Design review of a minibinder against a Streptococcus pyogenes nuclease

The binder covers a two-part surface on the putative pre-16S rRNA nuclease of Streptococcus pyogenes serotype M2. One part is an exposed strand edge with the loop leading into it. The other is a neighboring helical face, largely hydrophobic in the middle and charged at the rim. The 69-residue minibinder pairs its first strand with that edge and lays its helix across the face. All structures and binding effects described here come from computation, and none has been measured.

Target sequence: MRIMGLDVGSKTVGVAISDPLGFTAQGLEIIKIDEEKAEFGFTRLEELVKQYQVEQFVIGLPKNMNNTNSPRVDASITYGNHIEHLFGLPVHYQDERLTTVEAERMLIEQADISRGKRKKVIDKLAAQLILQNYLNRNF

Starting binder: DDENDITVEVNLRFSEDLYLVLRFDWRRGRVTARIIDARARSDEEAEEFRLILIIWKKLIERRIRRYLQ

Computed backbone of the complex, before any changes:
């Protein structure tokens, strides 16, 4: 069961892939993009989808903490609509607020680490956190 | 309990020069976690790997417990 997790930003798309059993999220690649130049990395994504025989996607929604949509949420949904059109595969969305808050809590409970260090680590893992939490909740 | 022994590996690639491989062993209701391969470009990045291990240990433990229910 191959599920691809995506963290869609303005300068990068983080890519995670489930193992063949759908048990773990593996970090695969960070694709450089340029949203302002309409460079969204679809060519590279198509190569990865074919290589891993991806069956569905989960895309993170970076909602504001007050449960309102940010401009990034609209961009993520637009990206997902293009993905669904391009591949004809199901696209699911995951609220990133819960995954980010949970990951930060894990670090605070286990280590006395500055907020800057926690953010840097969590940002690096965004796609993997999205996918792993999706797997943990649904399988 | 031997029938429930589970080994999990997680590969996290950020770039050709920045990656890590984590191993988790579940045995008798306990998970152990370790880094079995890694490449970092700085001591700061190497320290970040320990934080990543903390996060993944909890996530994988939850995944295993759900699988075993």
């Amino acid at each position: 069961m191959r599920i691809m997790g995506l963290d869609v930003g303005s300068k990068t798309v983080g890519v995670a892939i489930s193992d063949p059993l759908g048990f773990t999220a593996q970090g695969l690649e960070i694709i450089k993009i340029d949203e302002e130049k309409a460079e969204f990395g679809f060519t590279r994504l198509e190569e990865l989808v074919k290589q891993y025989q991806v069956e569905q996607f989960v895309i993170g929604l970076p909602k504001n903490m007050n449960n309102t949509n940010s401009p990034r949420v609209d961009a993520s949904i637009t990206y997902g609509n293009h993905i669904e059109h391009l591949f004809g595969l199901p696209v699911h969305y995951q609220d990133e607020r819960l995954t980010t808050v949970e990951a930060e809590r894990m670090l605070i409970e286990q280590a006395d680490i500055s907020r800057g260090k926690r953010k840097k680590v969590i940002d690096k893992l965004a796609a993997q956190l999205i996918l792993q939490n999706y797997l943990n909740r649904n399988f | 309990d031997d029938e429930n022994d589970i080994t999990v590996e997680v590969n996290l690639r950020f770039s050709e020069d920045l990656y890590l491989v984590l191993r988790f062993d579940w045995r008798r209701g306990r998970v152990t976690a370790r880094i079995i391969d890694a490449r970092a470009r700085s001591d700061e990045e190497a320290e970040e790997f320990r934080l990543i291990l903390i996060i993944w240990k909890k996530l994988i433990e939850r995944r295993i417990r759900r699988y075993l229910q």

Each mutant is made from, and compared with, the best design so far, called the incumbent.

With L12S in the first strand and W56M in the helix, predicted affinity rises sharply. Binder Leu12 rested against target Gln128, and serine hydrogen bonds to it instead. Met56 keeps the tryptophan's contacts with target Leu125 and Gln128 but gives up Leu129. The binder strand also gains backbone hydrogen bonds to target Gln128 and Ile30. Smaller side chains may let the strand settle closer, though neither mutation can be credited alone. This mutant becomes the incumbent.

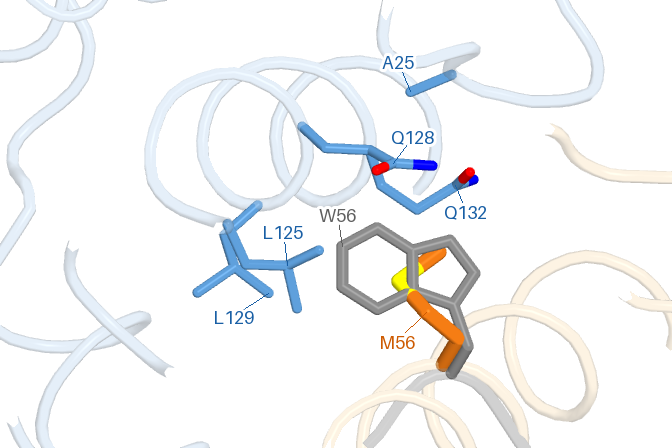
W56M near target Leu125, Gln128 and Leu129, with the old side chain in gray, the new one in orange and target residues in blue. The close-ups each come from a single predicted structure, whose polar contacts are dashed; the text goes by what most predictions agree on, which may be fewer bonds.

Combining S12L with L18S, in the second strand, gives a poorer predicted binder, and both are dropped. The restored leucine touches target Leu125 and Gln128, but its side chain cannot hydrogen bond, and the strand's newly gained backbone bonds disappear. Binder position 18 loses a glancing contact with target Lys124. This suggests that Ser12 helps seat the strand, although L18S may share in the loss.

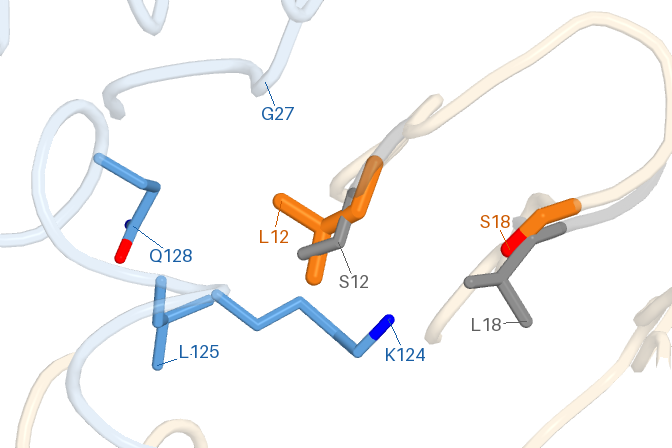
S12L and L18S with target Gly27, Lys124, Leu125 and Gln128.

The pair L20V and V31I, in the second and third strands, is computed to be slightly favorable and is carried forward. Neither position holds a contact with the target before or after, and binder Glu48 stops packing against target Lys120. The contacts do not explain the gain.

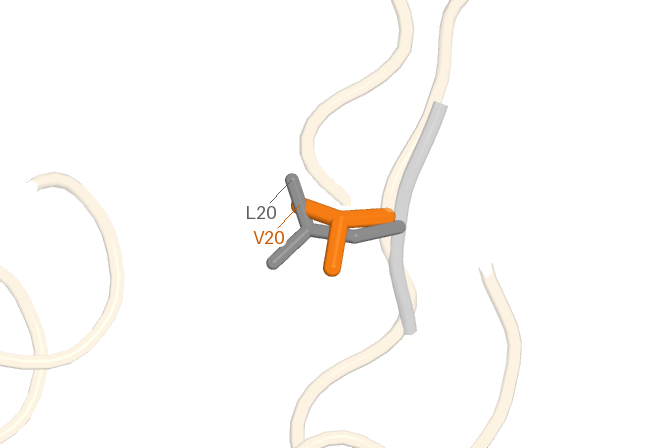
L20V, with no target residue near enough to draw.

R63W, late in the helix, makes predicted affinity fall steeply and is rejected. Binder Arg63 hydrogen bonds to the backbone of target Phe23 and lies against Phe23, Asn136 and Phe139. With tryptophan, the binder cannot be placed reliably. A rigid ring probably cannot reproduce the arginine's combination of flexible stem and hydrogen-bonding tip.

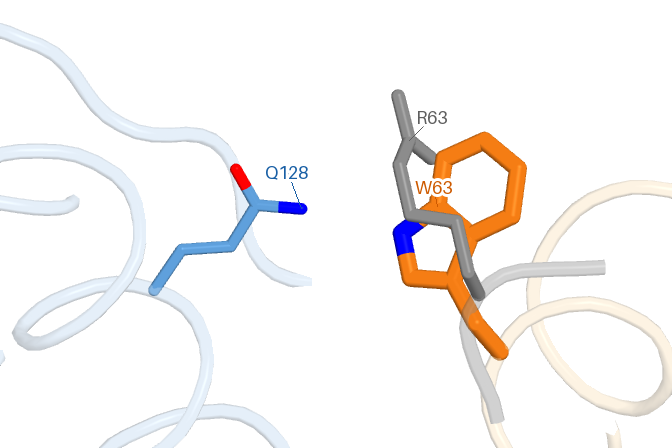
R63W with target Gln128, the old binder superimposed on the new pose.

With L18Q, the modelled interface improves slightly, and the mutation joins the incumbent. Leucine packed against target Lys124, whereas glutamine only grazes it, and binder Phe14 loses contact with target Leu125. A long polar side chain may suit this charged rim, but no new contact accounts for the result.

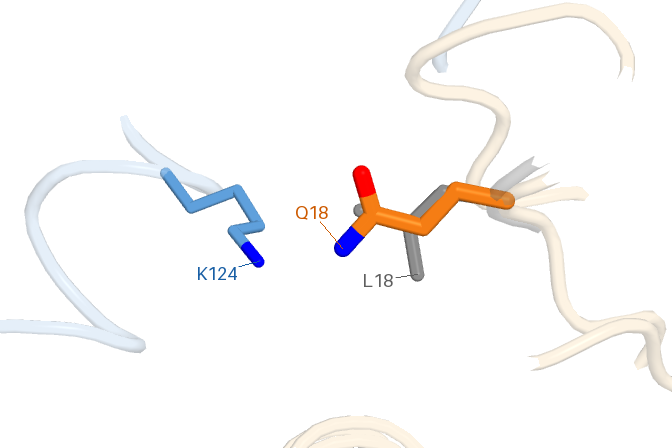
L18Q beside target Lys124.

The helix mutations A46R and K58R leave predicted affinity about the same, so the incumbent stays. Binder position 46 makes no lasting contact as either residue. Arg58 keeps the lysine's packing against target Met106 and adds a salt bridge to Glu109. That pairing may be worth little because water competes well for charges at an interface edge.

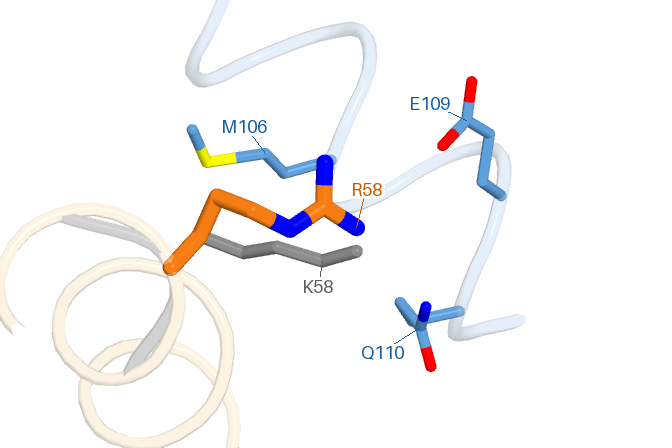
K58R with target Met106, Glu109 and Gln110.

T32S, in the third strand, is computed to be neutral and is not kept. Neither threonine nor serine engages the target. Contacts shift elsewhere, with binder Val8 reaching target Thr24 and binder Ile55 leaving target Met106, to no evident net effect.

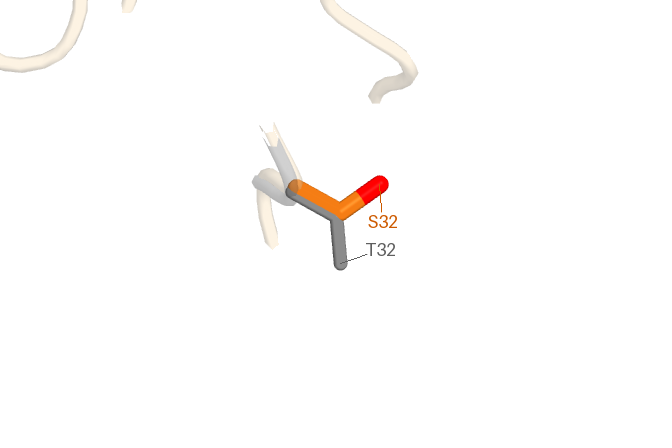
T32S, with no target residue within drawing range.

When N11R in the first strand accompanies M56Y in the helix, the modelled interface deteriorates, and the incumbent stands. Arg11 preserves the backbone bonds at that position but loses the asparagine's side-chain hydrogen bond to target Gln26. Tyr56 adds hydrogen bonds to target Gln132 and the Ala25 backbone. Meanwhile, binder Phe14 loses its backbone pairing with target Ile30, and binder Ile55 comes away from target Ala103 and Met106. The larger ring may gain local bonds at the expense of the wider fit, but its effect cannot be separated from the arginine's.

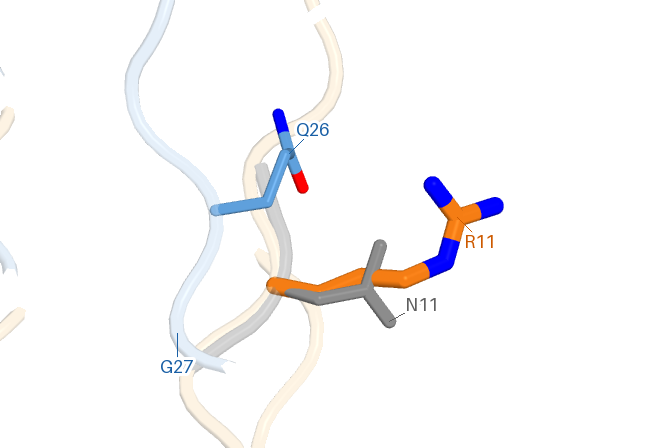
N11R with target Gln26 and Gly27.

A33G in the third strand, together with K58R, yields neither a better nor a poorer predicted binder and is set aside. Binder position 33 has no stable target contact either way. Arg58 again pairs with target Glu109, while binder Arg66 loses hydrogen bonds to the backbone of target Asn136 and Arg137.

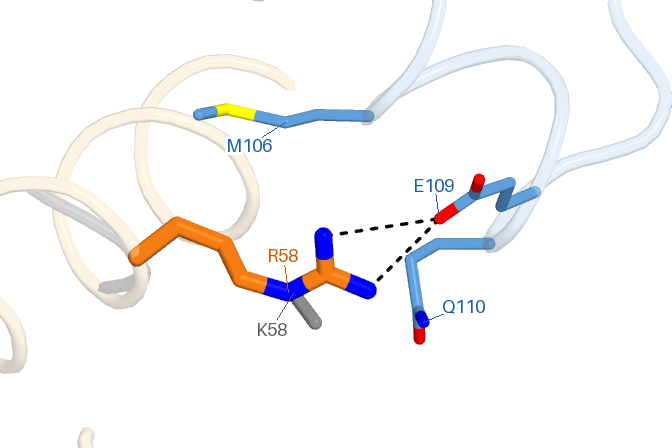
K58R alongside target Met106, Glu109 and Gln110.

F14Q and L51K together cause a large decrease in predicted affinity and are discarded. In the incumbent, Phe14 on the first strand lies against target Ile30 and Lys124, and Leu51 on the helix sits among target Leu107, Ile113 and Val121. The mutant has no dependable bound arrangement. Putting a charge into that hydrophobic patch is plausibly costly, as is removing the aromatic ring, and either could dominate.

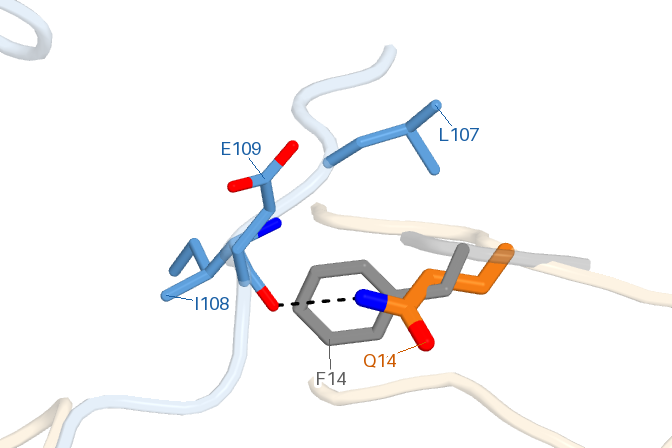
F14Q with target Leu107, Ile108 and Glu109, the old binder superimposed on the new pose.

The combination of E9Q and M56N is computed to be strongly unfavorable and is not adopted. Binder position 9 keeps its backbone bond to target Gln26. Asn56 hydrogen bonds to target Gln128 where methionine packed against it, while binder Asn11 loses bonds to target Gln26 and Gln128, and the pairing with target Ile30 breaks. A short polar residue at 56 may disturb the strand's seating, although the charge removed at position 9 could also matter.

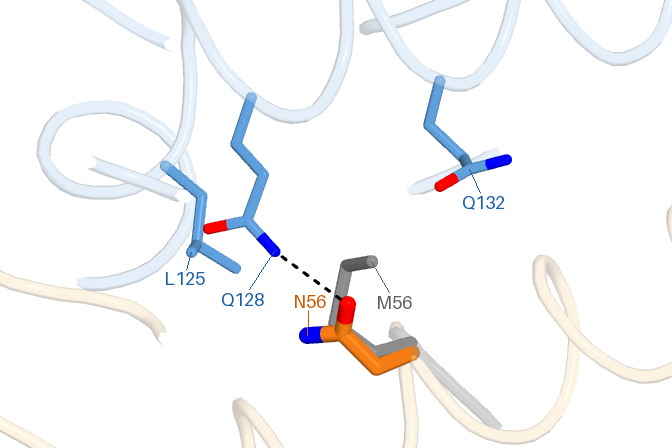
M56N with target Leu125, Gln128 and Gln132.

With K58R and R66L, predicted affinity holds roughly level, and neither is retained. Arg58 forms its bridge to target Glu109. Near the end of the binder helix, Leu66 gives up the arginine's hydrogen bonds to the backbone of target Asn136, Arg137 and Phe139, and rests against Asn136 and Phe139. Binder Tyr67 also reaches Phe139, so added packing may offset the lost bonds.

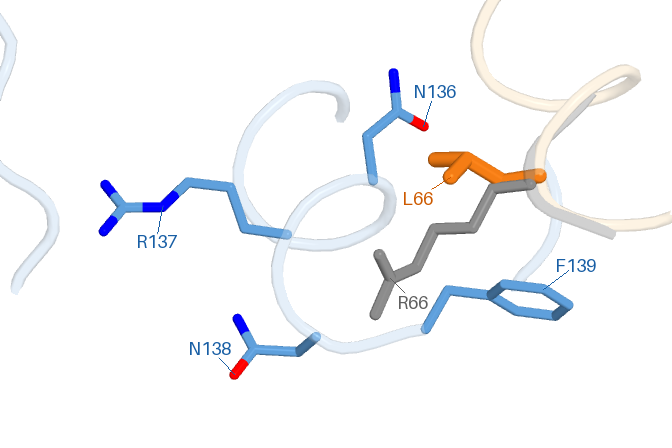
R66L with target Asn136, Arg137, Asn138 and Phe139.

Pairing K58R with I60V leaves the modelled interface about as good as before, and the incumbent remains. The bridge to target Glu109 returns, while the shorter Val60 only brushes target Thr24, which isoleucine contacted more fully. Binder Val8 now meets that threonine and may compensate.

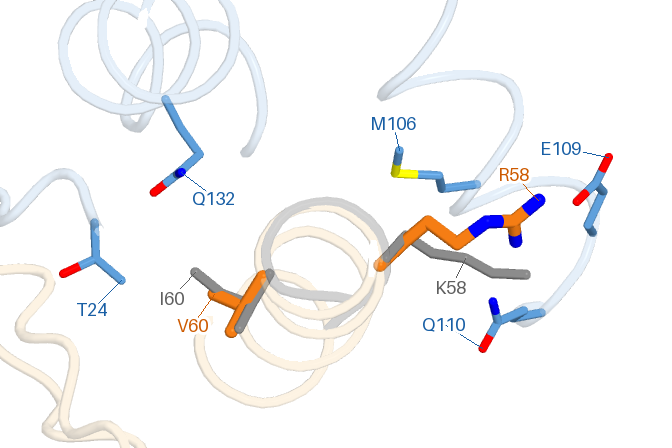
K58R and I60V with target Thr24, Met106, Glu109, Gln110 and Gln132.

E48D and I55V, both in the helix, bring no appreciable change in predicted affinity and are left out. Asp48 still touches target Val121, with salt bridges to Lys117 and Lys120 where glutamate paired with Lys120 and Lys124. Val55 loses target Ala103 but retains Met106, Leu107 and Leu125. The lysine cluster appears to offer a shorter acid alternative partners.

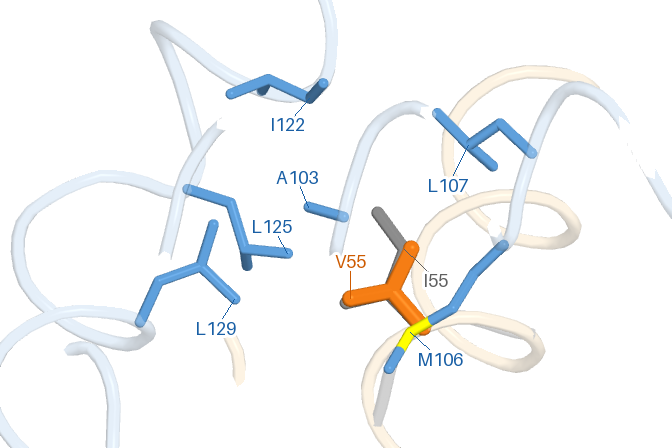
I55V among target Ala103, Met106, Leu107 and Leu125.

E48D with I52V is computed to be about neutral and does not replace the incumbent. Here Asp48 pairs with target Lys117 and Lys124, and Val52 keeps the isoleucine's contact with target Leu125. Binder Gln18 gains a hydrogen bond to target Lys124. The backbone pairing with target Ile30 is lost, so its absence does not always mark a poorer predicted binder.

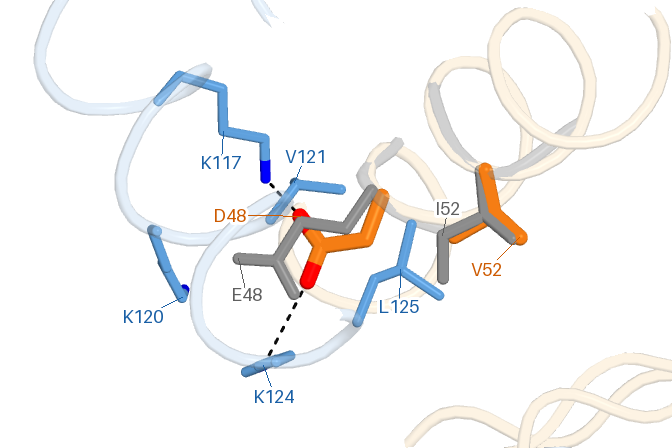
E48D and I52V with target Lys117, Lys120, Val121, Lys124 and Leu125.

The best design overall carries L12S, L18Q, L20V, V31I and W56M. It is a far better predicted binder than the starting design, and its interface is modelled with confidence.

Final binder: DDENDITVEVNSRFSEDQYVVLRFDWRRGRITARIIDARARSDEEAEEFRLILIIMKKLIERRIRRYLQ

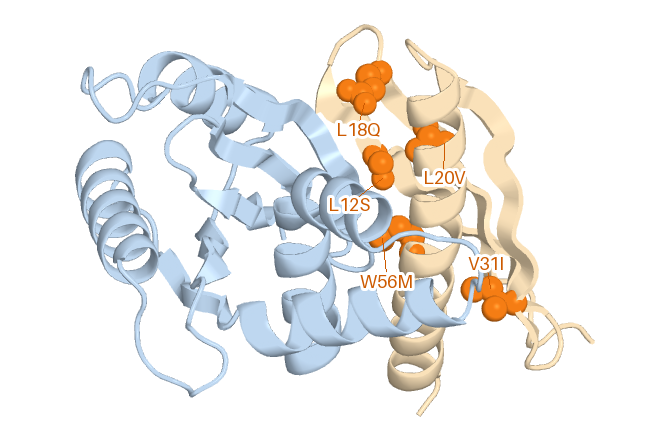
The whole final complex, with the target in pale blue, the binder in pale orange and side chains that differ from the start as orange spheres.

The predictions favor a binder strand paired with the target edge from Gly27 to Ile30. Along it, binder Asn11 bonds to target Gln26, a small polar Ser12 bonds to target Gln128, and aromatic Phe14 covers target Ile30 and Lys124. On the binder helix, they favor aliphatic residues at 51, 52 and 55 against the patch around target Leu107, Val121 and Leu125, flexible methionine at 56, and arginine at 63 beside target Phe23. Either acid at binder position 48 appears to suit the target's lysines, while the changes tried at 58, 60 and 66 offer no net predicted gain.

The clearest substitution to avoid is tryptophan at binder position 63. On the less direct evidence of paired mutations, the predictions also disfavor glutamine at 14 with lysine at 51, leucine at 12, and tyrosine or asparagine at 56, even though those last two add hydrogen bonds of their own.